Substitutions in a minibinder against a bacterial AMMECR1 domain-containing protein

The surface this binder covers on the AMMECR1 domain-containing protein is built from strands, loops and nearby helices. It offers an exposed stretch of strand backbone, several hydrophobic side chains and a few basic ones. The starting binder, 74 residues long, meets it mainly with its strands and one loop. All the complexes described here are computer models, and the binding outcomes drawn from them are predictions, not measurements.

Target sequence: MLELAADAIRRAAHHAPARPIALEQEPDPLPDPGASFVTLKQGETLRGCIGTLEAHRPLAADVLHNARAAALNDPRFPPLRTSELAGLAYSVTLLTASRPMEAAQRKGLLDQLQPGRDGLVLQAGARRATFLPAVWEQLPDPETFLDALLQKAGLAPGSWPDGLQAWRYGSLEVAGEL

Starting binder sequence: EDKTIELRLDKIEFIIEMKTEVDGEYTETAFPVEPGASIEEYHNQLKADYDEEEPKKYEFTLDKENNIAKVEKK

Structure prediction before any mutation:
């Protein structure tokens, strides 16, 4: 994943065409949808960060897209220039596969939830939302975290609609320098 | 190129969700923001980027109540 991100960042800075994905996907060692964030830093200073909240494409394609977007399409920064490539730090954060949680009752879900570690998905019918693991830094209390995610999904805080489903996931970070 | 960009600030997660349509291709991405970020700031950045590049080709909307900023071709 690091080499894919590095190639995409270099291509982006040179205004070269994006790496062809269709030729690289067959066969893809990660054919299932994957989600990632690509972060660029100059030293310790953020230079760009773009990612995917919900997986919808093969992981390799997601990394290539997000790496190029972090370089060119982060609205906080101008497009990356070739003069910025030497020594540019970058990282790829991979969201791990989600695992179902027991969600029949609110207390049961709270008892399973691991603050500072779990990303969480909630779904009730068409209402769906997620919080990344990093949200624990802002909302360290599990009840507050859960109620805020219910609210993000369009559900009342403290509610527990019939058929509510939950999944947990984590993240893995790998880093490099160009 | 014909482009639509919609940014939605999530003040609970401190993330901007970004929906982009370019020449019929639709993407959804996100980027983290700091606590205290405002949707107006990103609206103004979109205006600066797109109005200066191609003046009067784009329409800009700001929905402060729902924390949404949008640019689309007129």
């Amino acid at each position: 994943m690091l080499e894919l991100a590095a190639d995409a960042i270099r291509r982006a800075a040179h205004h070269a065409p994006a790496r062809p994905i269709a030729l690289e996907q067959e066969p893809d060692p990660l054919p299932d949808p994957g989600a990632s964030f690509v972060t660029l830093k100059q030293g310790e200073t953020l230079r760009g960060c773009i990612g995917t909240l919900e997986a919808h494409r093969p992981l390799a394609a997601d990394v290539l897209h997000n790496a190029r977007a972090a370089a060119l399409n982060d609205p906080r920064f101008p497009p990356l220039r070739t003069s910025e490539l030497a020594g540019l730090a970058y990282s790829v954060t991979l969201l791990t596969a989600s695992r179902p949680m027991e969600a029949a009752q609110r207390k049961g879900l709270l008892d399973q939830l691991q603050p500072g570690r779990d990303g969480l998905v909630l779904q009730a019918g068409a209402r769906r939302a997620t919080f990344l693991p990093a949200v624990w830094e802002q909302l360290p209390d599990p009840e507050t975290f859960l109620d805020a995610l219910l609210q993000k999904a369009g559900l009342a805080p403290g509610s527990w609609p019939d058929g509510l489903q939950a999944w947990r996931y984590g993240s893995l970070e790998v880093a490099g320098e160009l | 190129e014909d482009k639509t960009i919609e940014l939605r600030l999530d003040k609970i997660e401190f993330i901007i969700e970004m929906k982009t349509e370019v020449d019929g291709e639709y993407t959804e991405t996100a980027f983290p923001v700091e606590p205290g970020a405002s949707i107006e700031e990103y609206h103004n950045q979109l205006k600066a980027d797109y109005d200066e590049e191609e003046p009067k080709k784009y329409e800009f909307t700001l929905d402060k109540e729902n924390n949404i900023a949008k640019v689309e071709k007129k």

In the starting model, the binder's third strand runs past target Cys49, Ile50 and Gly51, with Leu53, His65, Pro75 and Arg76 around it. The loop after the binder's first strand reaches a second patch, formed by target Phe131, Val135, Ala148 and Lys152. Each mutant is made from, and compared with, the working design, meaning the best one so far.

1. Glu13Tyr changes a binder loop residue that packs on target Phe131 and Val135, hydrogen bonds to the Leu132 backbone and forms a salt bridge with Lys152. The mutant is far less likely to bind, by the model, and no reliable pose emerges. Tyrosine could in principle suit the hydrophobic neighbors, but it is bulky and uncharged, so losing the carboxylate that pairs with the lysine is a plausible cause.

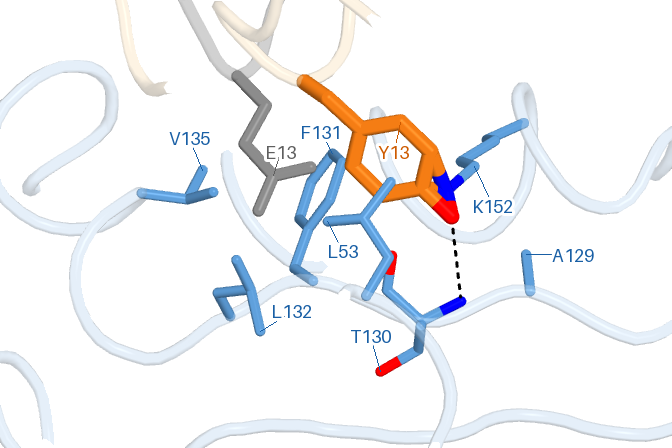
Glu13Tyr near target Phe131, Leu132, Val135 and Lys152, with the old side chain in gray, the new one in orange and target residues in blue. Each close-up shows one of several predicted models, with close polar atoms joined by dashes; the text follows the consensus of the predictions, so the two can differ.

2. Ile15Pro/Ala30Leu alters two binder strand residues that both rest on target Leu53; Ala30 also makes a backbone-to-backbone hydrogen bond with Gly51. The pair is predicted to diminish binding sharply, and the model cannot place the binder with confidence. Proline may disrupt the second strand, and leucine may be too large where the two backbones meet, but their effects cannot be separated.

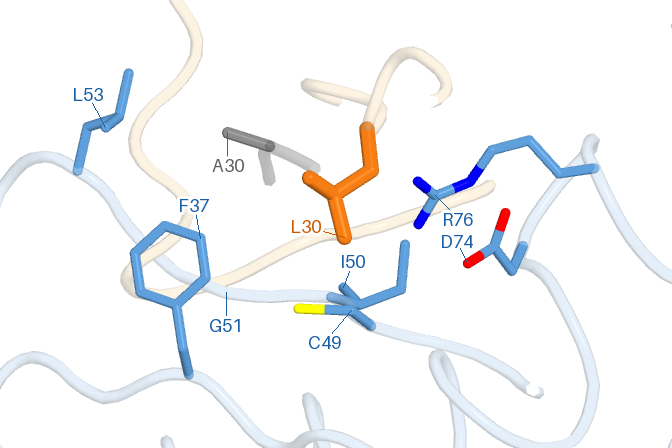
Ala30Leu, overlaid on the earlier design's pose, beside target Phe37, Gly51 and Leu53.

3. Phe31Lys replaces a ring in the binder's third strand that packs against target Ile50, Pro75 and Arg76. It scores far below the working design and has no dependable pose. Lysine lacks the broad nonpolar face of the ring, and it would probably bring a positive charge close to that of Arg76.

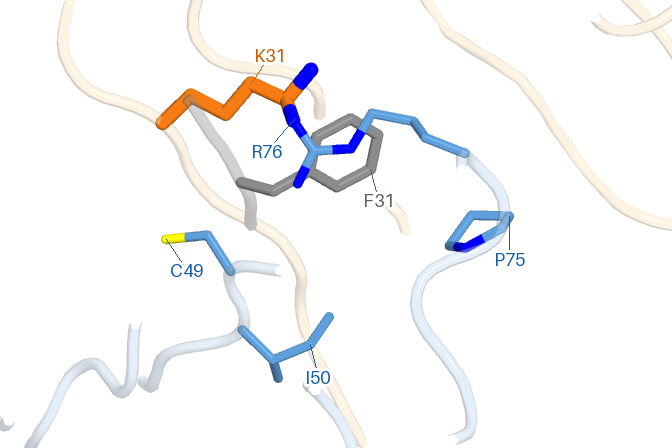
Phe31Lys among target Ile50, Pro75 and Arg76.

4. Phe31Asp puts the opposite charge in place of the same ring, next to target Ile50, Pro75 and Arg76. Predicted binding falls steeply, again without a well-defined complex. An acid might seem a natural partner for the arginine, but since both charges fare badly, the site more likely needs hydrophobic bulk.

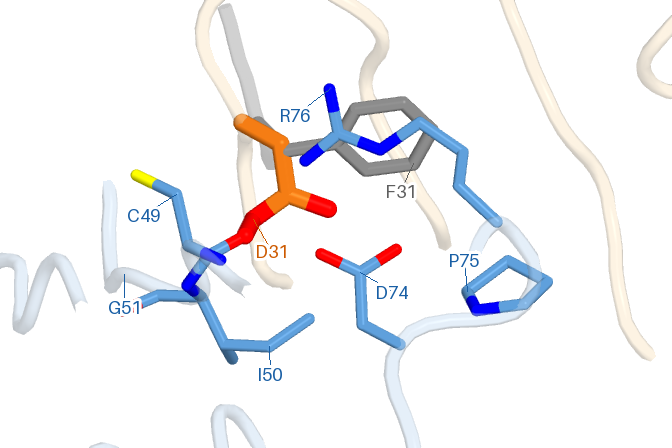
Phe31Asp with target Ile50, Asp74, Pro75 and Arg76.

5. Ile12Leu/Glu28Met changes a binder loop residue that packs on target Phe131 and Ala148, along with a third-strand residue that only grazes His56. By the model, this mutant is much less likely to bind, and its placement is uncertain. Leucine branches differently from isoleucine and may fit the patch poorly, although the methionine could also be responsible. The contacts do not settle it.

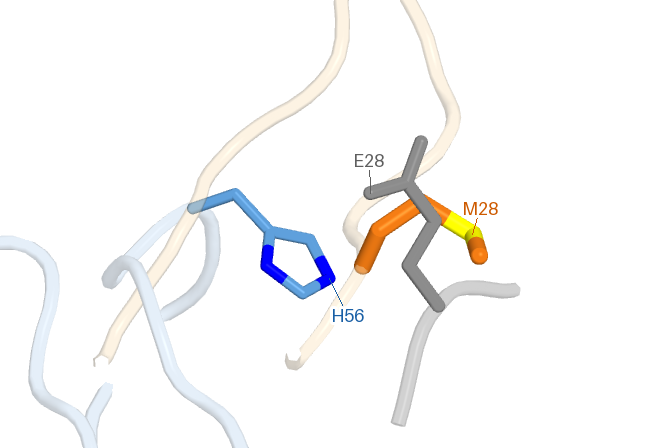
Glu28Met, overlaid on the earlier design's pose, near target His56.

6. Thr27Val swaps a hydroxyl for a methyl group on a third-strand binder residue that lies against target His65. The mutant scores below the working design. Valine keeps only a glancing contact with the histidine. Because the two side chains are nearly the same shape, the result suggests that a polar group is preferred here.

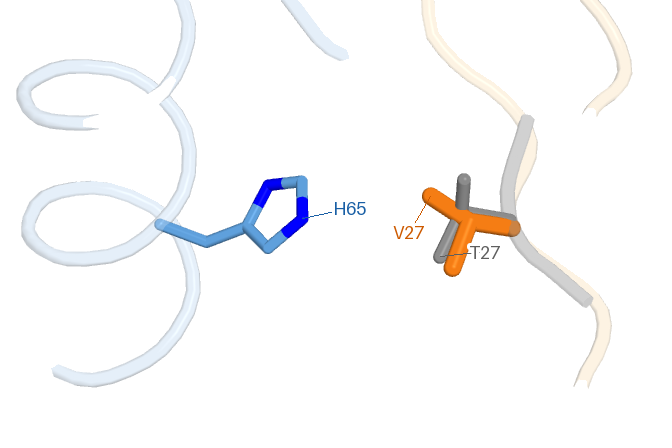
Thr27Val next to target His65.

7. Pro32Lys removes a proline in the binder's third strand that packs on target Cys49 and accepts a hydrogen bond from Arg76 through its backbone. The substitution is predicted to diminish binding greatly, leaving no trustworthy pose. Lysine still has a backbone carbonyl, but proline's compact, rigid ring may be what holds that group in position. A positive charge near Arg76 could add to the cost.

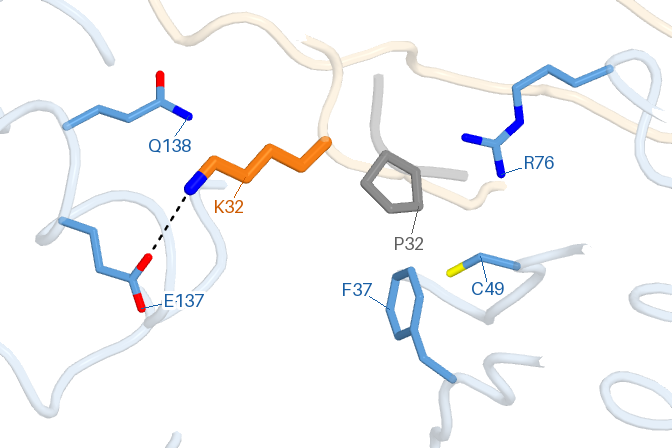
Pro32Lys near target Phe37, Cys49 and Arg76.

8. Glu13Ile puts a branched hydrophobic residue in place of the binder glutamate that contacts target Phe131, Leu132, Val135 and Lys152. The model rates this mutant less likely to bind and finds no convincing pose, though the drop is smaller than with tyrosine. Isoleucine can make neither the side-chain hydrogen bond nor the salt bridge, and nonpolar packing apparently does not make up for them.

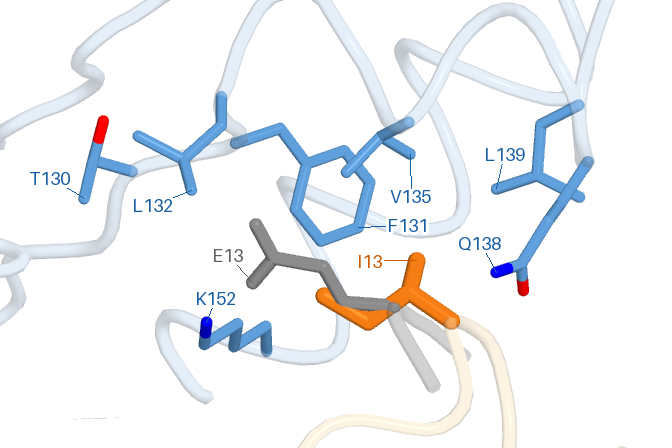
Glu13Ile beside target Phe131, Leu132, Val135 and Lys152.

9. Ala30Pro changes only the binder alanine that touches target Leu53 and pairs its backbone with Gly51. It scores far below the working design, and the binder cannot be positioned reliably. Proline has no amide hydrogen to donate and fits poorly in a paired strand, so it probably breaks the backbone link to the target.

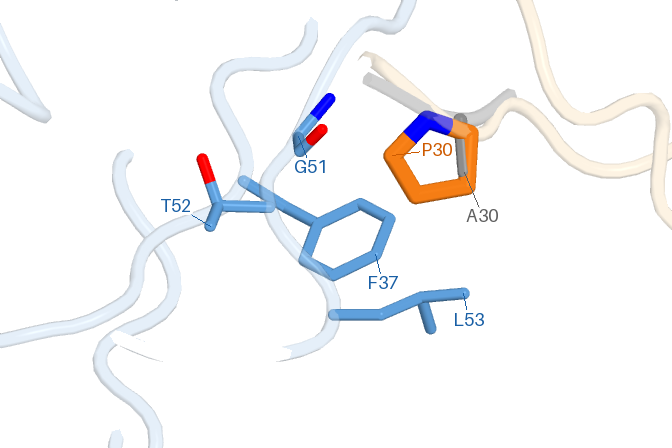
Ala30Pro alongside target Phe37, Gly51 and Leu53.

10. Glu13Asp shortens by one methylene the binder acid that bridges to target Lys152, bonds to the Leu132 backbone and packs on Phe131 and Val135. This is predicted to boost binding, and the mutant becomes the working design. Aspartate keeps the salt bridge and the packing, and now also lies against Lys152, as does binder Ile12. The Leu132 hydrogen bond is gone, as is the contact of binder Ile15 with Leu53. The charge therefore seems to matter more than that hydrogen bond, and the shorter side chain may let the loop sit closer to the lysine.

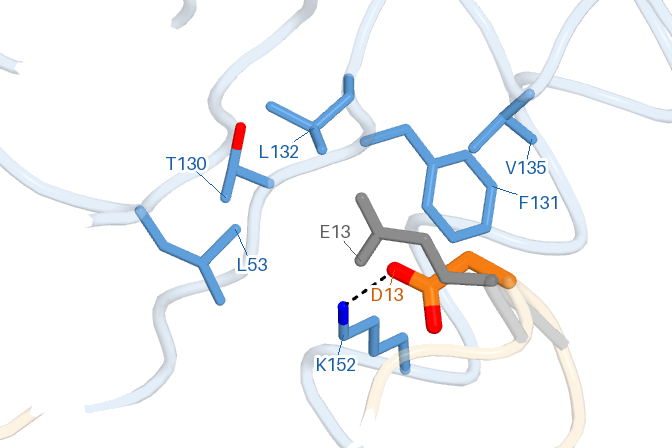
Glu13Asp with target Phe131, Leu132, Val135 and Lys152.

11. Thr29Asp introduces an acid into the binder's third strand, where threonine packs on target Ile50. The mutant is far more likely to bind, by the model, and is carried forward with Asp13. Aspartate stays against Ile50 and adds a hydrogen bond to His65, which plausibly anchors the strand to that target helix. The predicted gain comes even though binder Asp10 loses its salt bridge with Lys152 and binder Phe14 loses contact with Gln138.

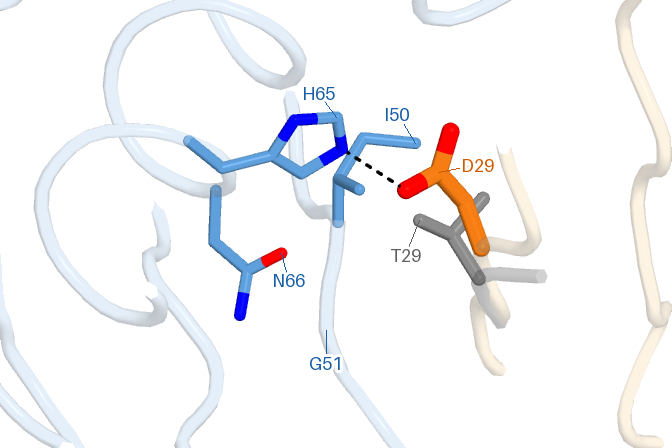
Thr29Asp near target Ile50, His65 and Asn66.

12. Asp10Tyr changes a residue in the binder's first strand that still packs on target Lys152. The mutant scores about level with the working design, so Asp10 stays. Tyrosine also lies against the lysine, and binder Phe14 regains its contact with Gln138. With Asp13 already pairing with Lys152, a second acid appears to be dispensable.

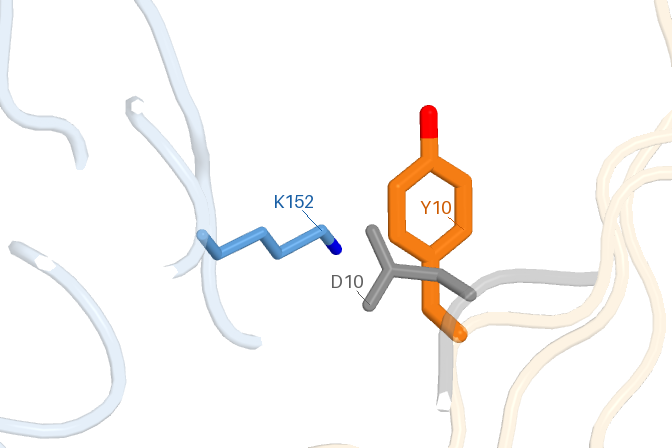
Asp10Tyr against target Lys152.

13. Asp13Thr puts a small, neutral, polar residue in place of the binder aspartate that packs on target Phe131, Val135 and Lys152 and forms a salt bridge with the lysine. It is predicted to diminish binding severely. Threonine keeps the two hydrophobic contacts, but both it and binder Ile12 lose touch with Lys152. Binder Asp10 resumes its own salt bridge to the lysine, evidently without compensating. Together with tyrosine and isoleucine, this points to a need for negative charge at position 13 itself.

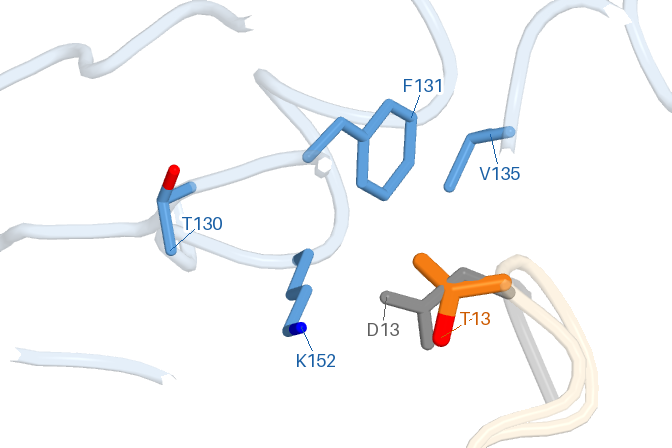
Asp13Thr beside target Phe131, Val135 and Lys152.

14. Ala30Asp places an acid at the binder position that pairs with target Gly51 and rests on Leu53. The model finds this mutant much less likely to bind and gives it no secure pose. Aspartate keeps the amide hydrogen that proline lacks, so the problem is probably a larger, charged side chain pressed toward a nonpolar surface. The residue that helps at position 29 is poorly tolerated one step along the strand.

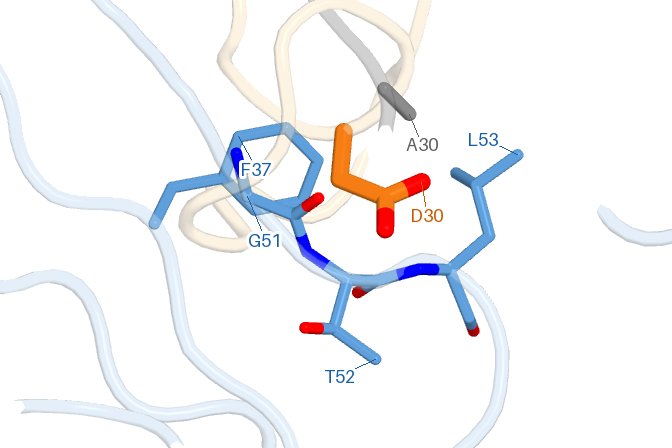
Ala30Asp, overlaid on the earlier design's pose, near target Phe37, Gly51 and Leu53.

15. Ala37Ile/Tyr42Phe enlarges a binder loop residue with no lasting target contact and removes the hydroxyl from a ring in the binder's first helix that packs on target Arg76. The pair scores above the working design, and both substitutions are kept. Phe42 still packs on Arg76, Ile37 makes no consistent target contact, and binder Leu46 now reaches Pro75. The helix may settle a little differently against that target loop, but neither substitution can be credited alone.

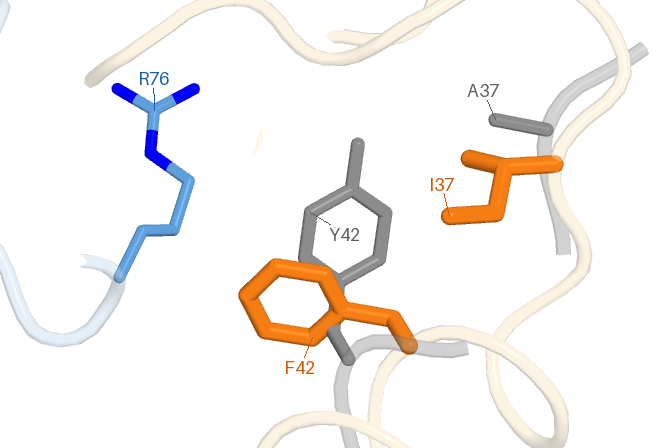
Tyr42Phe and Ala37Ile, with the two binders superimposed and target Arg76 drawn.

16. Met18His/Pro32Tyr changes a second-strand binder methionine that packs on target Pro75, together with the proline that contacts Cys49 and Arg76. Predicted binding drops a long way, and the complex is no longer modeled with confidence. Histidine is more polar than methionine, and tyrosine is much larger than proline. Either could be at fault, though the result agrees with the earlier cost of replacing Pro32.

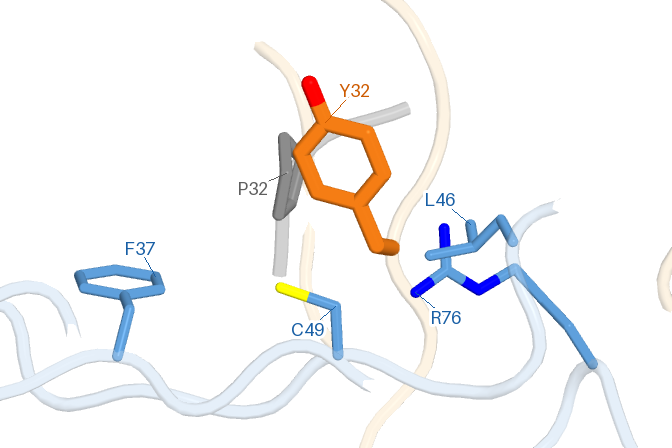
Pro32Tyr, overlaid on the earlier design's pose, near target Phe37, Cys49 and Arg76.

17. Phe42Leu trades the binder ring that packs on target Arg76 for an aliphatic side chain. The mutant is less likely to bind, by the model, so Phe42 stays. Leucine holds no stable contact with the target. Tyrosine and phenylalanine both reach the arginine, which suggests that the length and flat face of an aromatic ring are what count.

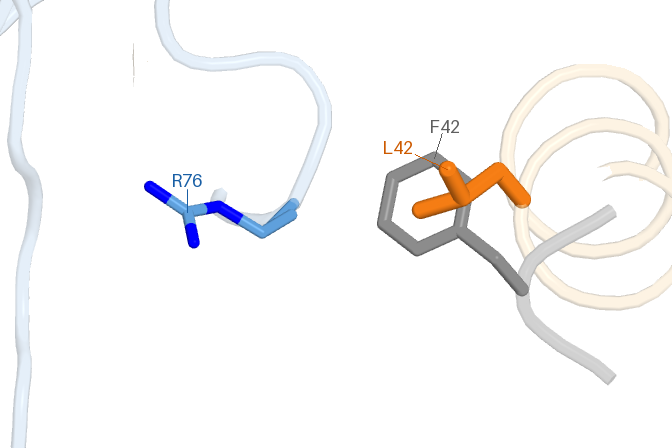
Phe42Leu near target Arg76.

The best design overall is mutant 15, which carries Glu13Asp/Thr29Asp/Ala37Ile/Tyr42Phe. It scores far above the starting binder, and its interface is predicted with confidence.

Final binder sequence: EDKTIELRLDKIDFIIEMKTEVDGEYTEDAFPVEPGISIEEFHNQLKADYDEEEPKKYEFTLDKENNIAKVEKK

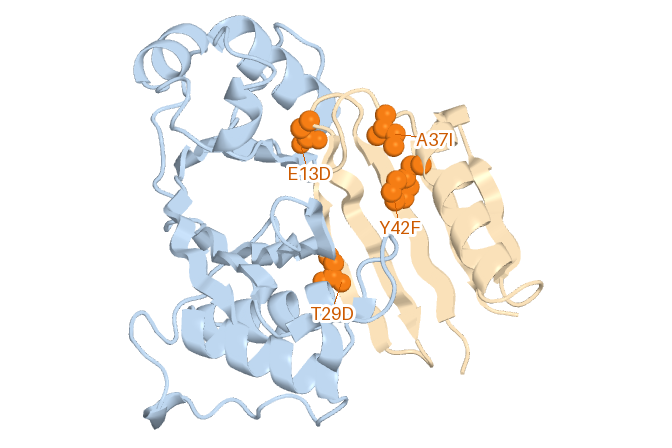
The whole final complex, with the target in pale blue, the binder in pale orange and the side chains that differ from the start as orange spheres.

For this target, the predictions favor a binder strand paired with the Gly51 backbone and a particular side chain at each step along it. Binder position 29 does best with an aspartate that hydrogen bonds to target His65, and position 30 with a small alanine against Phe37 and Leu53. Position 31 calls for a large hydrophobic residue, here phenylalanine, on Ile50, Pro75 and Arg76, and position 32 for proline on Cys49, with its backbone bonded to Arg76.

At the second patch, the predictions favor an acid at binder position 13, aspartate over glutamate, paired with target Lys152, while position 10 accepts either aspartate or tyrosine. They also favor an aromatic ring at position 42 against Arg76, and threonine over valine at 27. Binder Ile12 on Phe131, Ile15 and Glu17 on Leu53, and Met18 and Leu46 on Pro75 add packing, though none is tested alone. The changes to avoid, by the model, are a neutral residue at 13, proline or an acid at 30, either charge at 31, lysine in place of Pro32 and leucine at 42.